Target, a DUF4926 domain-containing protein from a Chloroflexia bacterium: MHEYDIVEVTSDHPELAPGLTSGTRGVIVDLPANSSVAAVEFALSGDIDVFLLDVGQLRPVNASNRQGFDISQD

Starting binder, a nanobody (VHH): QVQLQESGGGLVQAGGSLRLSCAASGSISSIDRMTWYRQAPGKQREWVATMYKTGFVLYASSVEGRFTLSRDNAKNTVYLQMNSLKPEDTAVYYCNLRLRGVDYWGQGTQVTVSS

Predicted structure:
């Protein structure tokens, strides 16, 4: 897992935010080399926020978006 | 030092389309992310969309499906395509660029959507 990887949470985190449910996608914006805690940026309820999550609570998503290509789907 | 210039704003009827541009004047090879915000008179600044250096985009729920963020790497320019515009989209739109942990802001471009 690396900075700017696309990840999803594997469980609900209502203690962090009501909309942060299993499968919510975000982007790692900070992951220090010897840390198990990532700063992950999510778009929740029409806003963007950063939350601290253990990497064990995250699953990598396919890296097909790593090349500035068209992402008009969704 | 990077400078940003937004363009493409204007007056448009509801249901219409506009494309905003955010052109960077310096090297942007190390861009971490690019974000659009908007601010209507008397309201707090609202996040619209963010594109990361990987090409992944997050959208605010109020614009998802109507707005599309894209970039032209050769021109160091990010575009916001706005379709199906509504009067509630009326605001000054600001481009923000994060480069190596430092945020740069444009001066904003006015979008006005009439009924």
């Amino acid at each position: 897992m690396h900075e700017y990887d696309i990840v999803e949470v594997t469980s609900d985190h209502p203690e962090l935010a009501p909309g942060l449910t299993s499968g919510t996608r975000g982007v790692i914006v900070d992951l220090p080399a010897n840390s198990s805690v990532a700063a992950v940026e999510f778009a929740l309820s029409g806003d963007i926020d950063v939350f601290l999550l253990d990497v064990g609570q995250l699953r990598p998503v396919n890296a097909s978006n790593r090349q500035g290509f068209d992402i008009s789907q969704d | 030092q990077v400078q940003l210039q937004e363009s493409g704003g204007g007056l448009v009827q509801a249901g219409g389309s506009l494309r905003l541009s955010c052109a960077a004047s310096g090297s942007i090879s190390s861009i971490d992310r690019m974000t659009w915000y908007r601010q209507a008179p008397g309201k707090q600044r609202e996040w619209v969309a963010t594109m990361y250096k990987t090409g992944f985009v997050l959208y605010a729920s109020s614009v998802e499906g109507r707005f599309t963020l894209s970039r032209d790497n050769a021109k160091n320019t990010v575009y916001l395509q706005m379709n199906s515009l509504k009067p509630e989209d009326t605001a000054v739109y600001y481009c923000n660029l994060r480069l190596r942990g430092v945020d740069y802001w444009g001066q904003g471009t006015q979008v006005t959507v009439s009924s």

The site combines a patch of target strands, including Y4, V27, E41, A43 and I48, with nearby loops, among them the stretch from R66 to Q73. Residues are numbered sequentially along each chain, not by an antibody scheme. All structures and binding changes here are computational predictions, not experimental observations.

At the outset, the binder's D32 in CDR1 and Y52, K53 and T54 in CDR2 gather around target Y4. Binder R33 forms a salt bridge with target E41, while Y52 hydrogen-bonds to that glutamate and lies against target V27. Binder F56 covers target I6 and V27, L58 meets target A43, and framework W47 rests on target A43, G46, D47 and I48. Each variant puts a mutation into the reference, the best design so far, beginning with the starting binder.

With the reference as the baseline, F56L lowers predicted affinity. The phenylalanine in CDR2 lies against target I6 and V27, whereas the leucine variant cannot be placed reliably on the target. Both residues are hydrophobic, but a branched side chain may fit this arrangement less well than a flat ring. F56 stays.

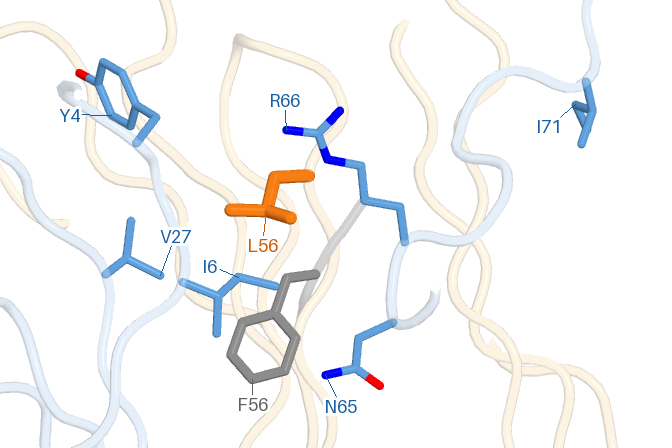
F56L near target I6 and V27, with the old side chain in gray, the new one in orange and target residues in blue. Throughout, dashed lines are the polar contacts of just the one model drawn; the description keeps to bonds found in a majority of the models.

With Y52I introduced, predicted affinity falls. The binder's tyrosine does two jobs, packing against target Y4, V27 and E41 and hydrogen-bonding to E41. Isoleucine has neither the ring nor the hydroxyl, which may be why no dependable complex emerges. The reference is unchanged.

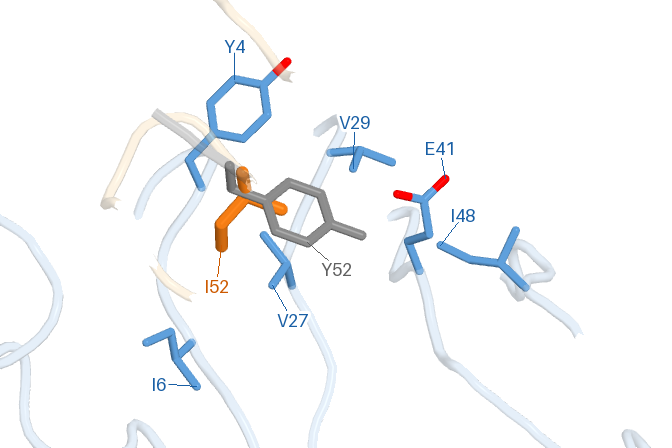
Y52I, laid onto the earlier design's pose, with target Y4, V27 and E41.

R33K is predicted to bind better than the reference. Lysine keeps the CDR1 salt bridge to target E41, and the binder shifts its position. Its compact ammonium group may meet the glutamate more comfortably than arginine's broad guanidinium, although the contacts alone do not explain the gain. R33K is carried forward.

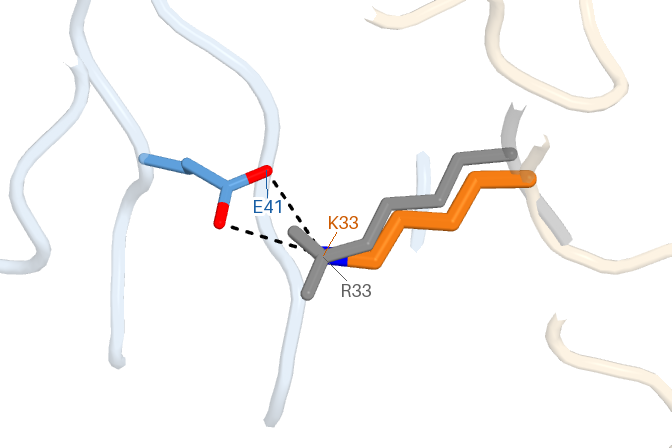
R33K beside target E41.

For variant Y52L, computed affinity drops sharply relative to the reference, and the binder's placement becomes uncertain. Like isoleucine, leucine offers hydrophobic bulk but cannot hydrogen-bond to target E41. It is probably also a poor match for the space the ring fills beside target Y4 and V27. Y52 is retained.

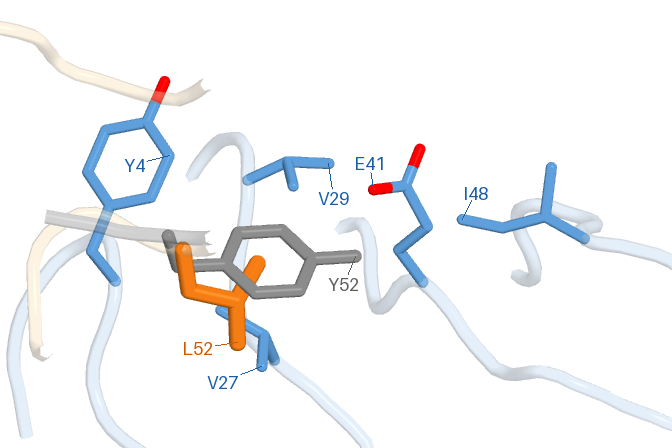
Y52L, superimposed on the earlier design's pose, among target Y4, V27, V29 and E41.

If the binder takes S29R, its complex is expected to form about as readily as before. Neither serine nor arginine at this CDR1 position makes a lasting contact with the target, so the added charge presumably has no partner. The mutation is not kept.

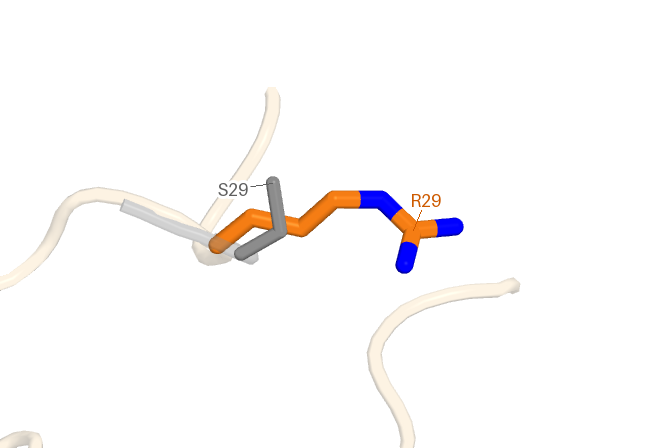
S29R, with no target residue close enough to be drawn.

K53R leaves predicted binding essentially unchanged. The binder moves somewhat, but arginine rests against target Y4 just as lysine does. Both have a long aliphatic stem and a positive tip, either of which can lie against an aromatic ring, so they seem interchangeable here. The reference keeps K53.

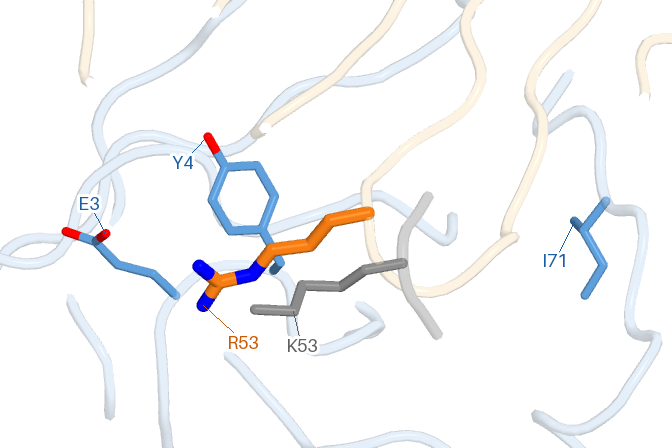
K53R with target E3, Y4 and I71.

Measured against the reference, G55D raises predicted affinity. The CDR2 glycine only grazes target I71; after a shift of the binder, the aspartate grazes target F69 instead. So light a contact does not explain the improvement, though replacing a flexible glycine may change the shape that CDR2 presents to the target loop. G55D joins R33K in the reference.

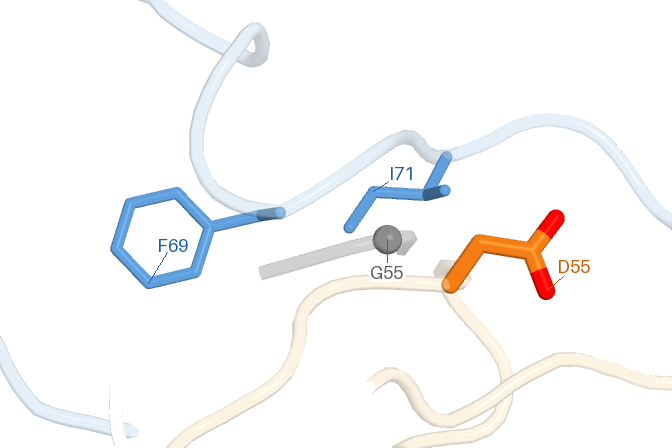
G55D near target F69 and I71.

With D32Y in place, modelled affinity falls steeply. The CDR1 aspartate sits against target Y4, and one might imagine a tyrosine stacking there, but the variant finds no convincing position on the target. The larger ring may not fit, or the carboxylate may be needed. D32 stays.

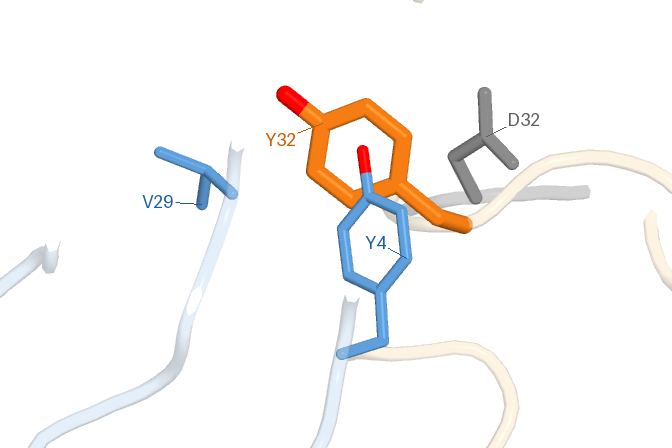
D32Y, laid onto the earlier design's pose, with target Y4 and V29.

Y52I, now in the background of R33K and G55D, is predicted to bind far worse than the reference. The tyrosine it replaces still contacts target Y4 and V27 and hydrogen-bonds to E41, and without it the complex is again poorly defined. The accepted mutations apparently do not make up for that loss, and Y52 remains.

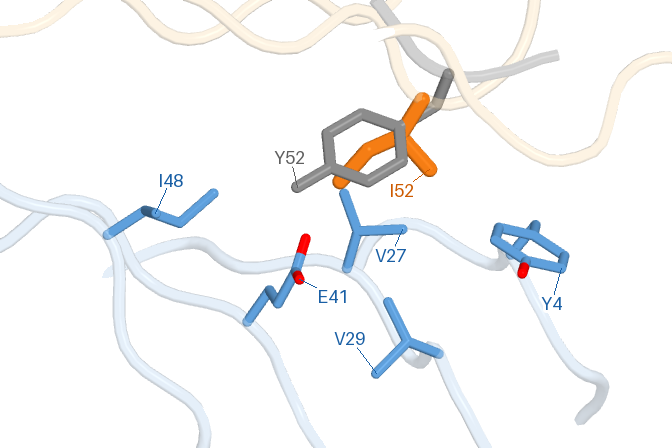
Y52I, overlaid on the earlier design's pose, with target Y4, V27, E41 and I48.

Variant F56H shows a large decrease in computed affinity. In the reference, the binder's phenylalanine touches target I6, V27 and F69, all nonpolar. Histidine keeps a ring but brings polar nitrogens to that patch, a plausible mismatch, though the model cannot position this variant well enough to confirm it. The mutation is dropped.

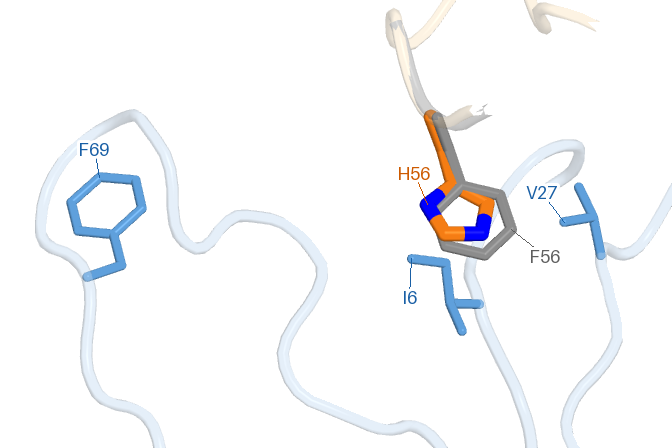
F56H beside target I6, V27 and F69.

If the binder undergoes D32G, the complex is expected to form much less readily. Glycine removes the side chain that meets target Y4, and no reliable arrangement is found. Since enlarging and removing the side chain both hurt, crowding cannot be the whole story; aspartate's particular size and polarity may help to organize CDR1 against the target. D32 is kept.

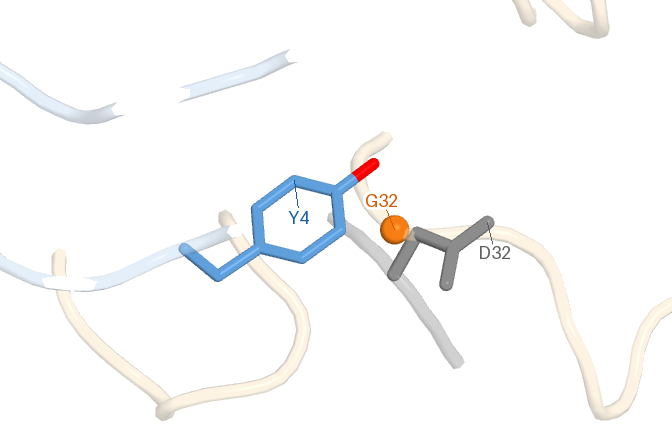
D32G next to target Y4.

Y59W strengthens predicted binding. At the end of CDR2, tyrosine lightly brushes target A43, G68 and I71, while tryptophan brushes A43, Q67 and G68. The binder also repositions, and its D55 gains a salt bridge with target R66. The benefit may therefore be indirect, with the larger ring favoring an orientation that lets those charges pair. Y59W enters the reference.

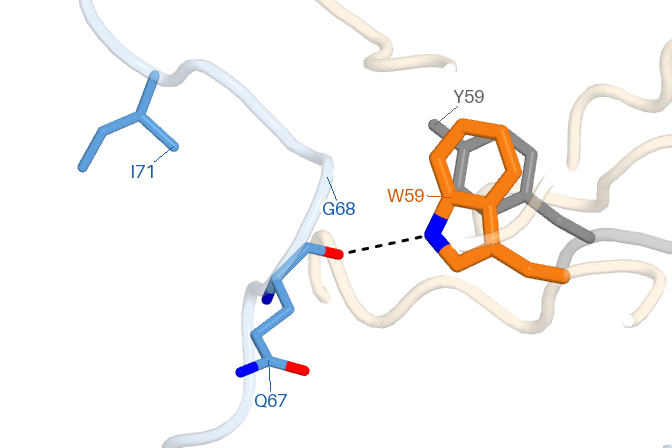
Y59W with target Q67, G68 and I71.

With this new reference as the baseline, D32Y again lowers predicted affinity by a wide margin. Aspartate still lies against target Y4, and the tyrosine variant still has no well-defined binding position. The adjustment in CDR2 does not seem to relax the demands on this part of CDR1, so D32 stays.

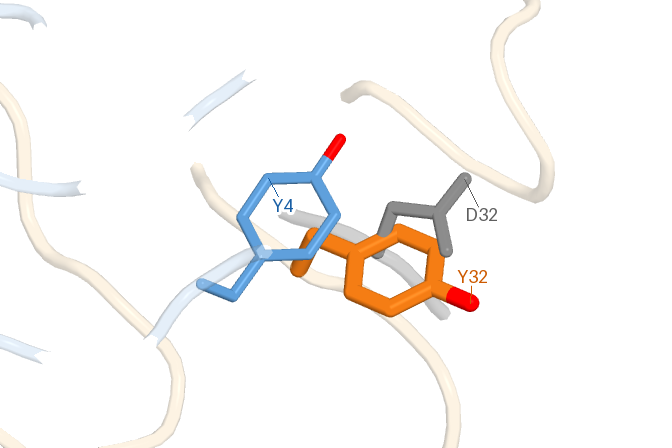
D32Y beside target Y4.

With D32F introduced, computed affinity also falls heavily, and the aspartate's contact with target Y4 gives way to an uncertain complex. Phenylalanine is tyrosine without the hydroxyl, so that group is unlikely to be the problem. The loss of aspartate itself is what all the mutations here share. The reference is unchanged.

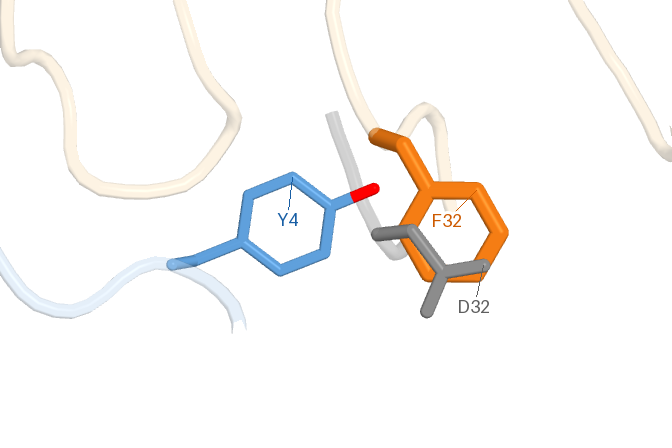
D32F next to target Y4.

R98M comes out about equal to the reference in predicted binding. The CDR3 arginine has no persistent target contact, and methionine just reaches target Y4. A glancing hydrophobic touch seems to add little, and losing the charge seems to cost little. R98 is retained.

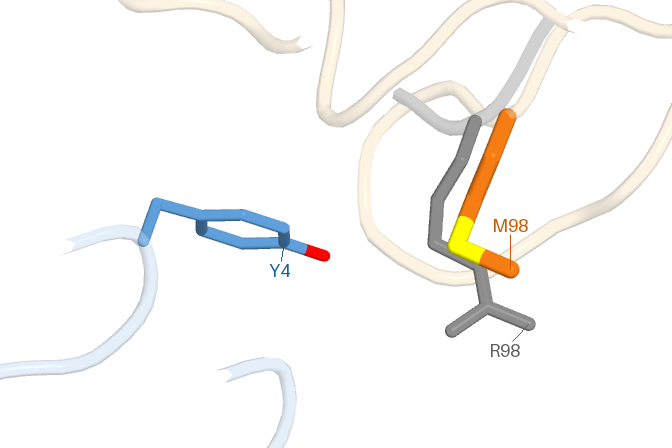
R98M near target Y4.

For variant Y52N, modelled affinity is greatly decreased, and the binder cannot be docked with any certainty. Asparagine can donate a hydrogen bond, but it is probably too short to reach target E41 as tyrosine does, and it offers little surface to target Y4 and V27. Neither an aliphatic nor a small polar residue stands in for Y52, which stays.

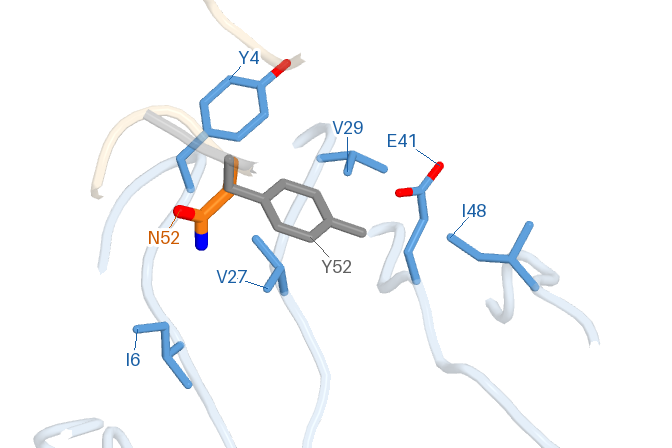
Y52N, laid onto the earlier design's pose, with target Y4, V27 and E41.

If the binder takes T54Y, the complex is expected to form less readily. By now this CDR2 threonine only skims target Y4, I6 and R66. Tyrosine presses more firmly on Y4 but gives up the other light touches. Closer packing at one spot is no guarantee of a better interface, and the bulky ring may disturb the loop's fit. T54 is kept.

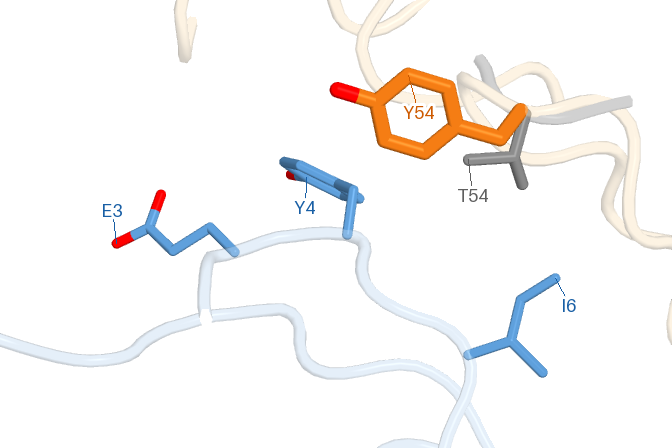
T54Y with target E3, Y4 and I6.

F56G greatly strengthens predicted binding. Phenylalanine lies against target I6, V27 and A63, whereas glycine makes only faint contact with target F69 and I71. The binder shifts, and its D55 loses the salt bridge to target R66. In exchange, binder Y52 meets target I71, D55 meets target Q67, and V57 meets target G68. A likely reading is that removing the side chain lets the target loop lie close along CDR2. Leucine and histidine, tried in earlier backgrounds, would give up phenylalanine's fit without clearing that space. F56G is carried forward.

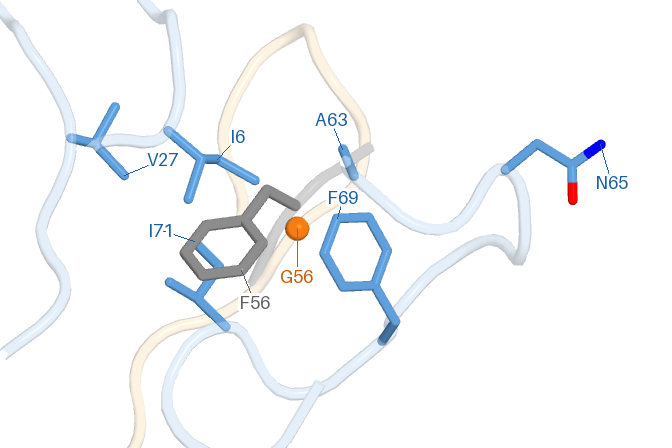
F56G with target I6, V27, A63, F69 and I71.

The best design overall combines R33K, G55D, F56G and Y59W. It is predicted to bind far better than the starting binder, and its interface is modelled with confidence.

Its sequence is: QVQLQESGGGLVQAGGSLRLSCAASGSISSIDKMTWYRQAPGKQREWVATMYKTDGVLWASSVEGRFTLSRDNAKNTVYLQMNSLKPEDTAVYYCNLRLRGVDYWGQGTQVTVSS

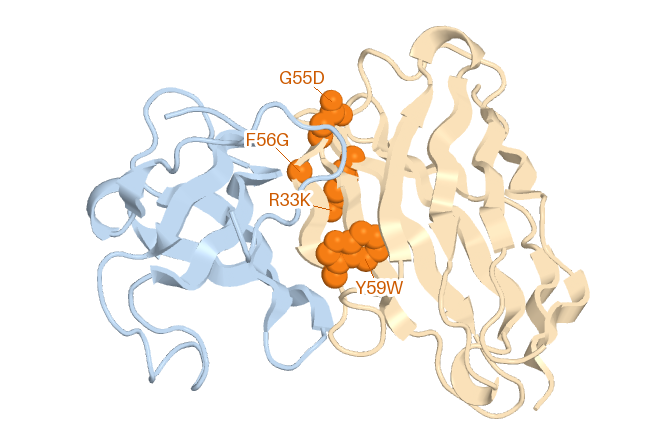
The whole final complex, with the target in pale blue, the binder in pale orange and the side chains that differ from the start as orange spheres.

On the target's strands, the predictions favor a binder that surrounds Y4 and satisfies E41. Binder position 52 is best served by tyrosine, whose ring meets target Y4, V27 and I71 while it hydrogen-bonds to E41. Position 32 favors aspartate beside target Y4, and position 33 favors lysine over arginine for the salt bridge. Either basic residue serves at 53. Binder W47 and L58 supply hydrophobic cover around target A43 and I48, though neither is varied here.

Along the target's loop, the predictions favor close backbone contact, with aspartate at binder position 55, glycine at 56 and tryptophan at 59. In the final model, binder D55 forms a backbone-to-backbone hydrogen bond with target G68, V57 does the same with target F69 and I71, and W59 rests against target D70. In the framework, binder R71 hydrogen-bonds to target Q67, and E64 to target Q73. E64 also lies near the like charge of target D70, a possible strain that remains untested.

The predictions argue against aliphatic or small polar replacements for binder Y52, aromatics or glycine at 32, tyrosine at 54, and leucine or histidine at 56. The changes tried at 29 and 98 make little difference. What this target appears to favor is an intact grip around its Y4 and E41, with room for its loop to settle against the backbone of CDR2.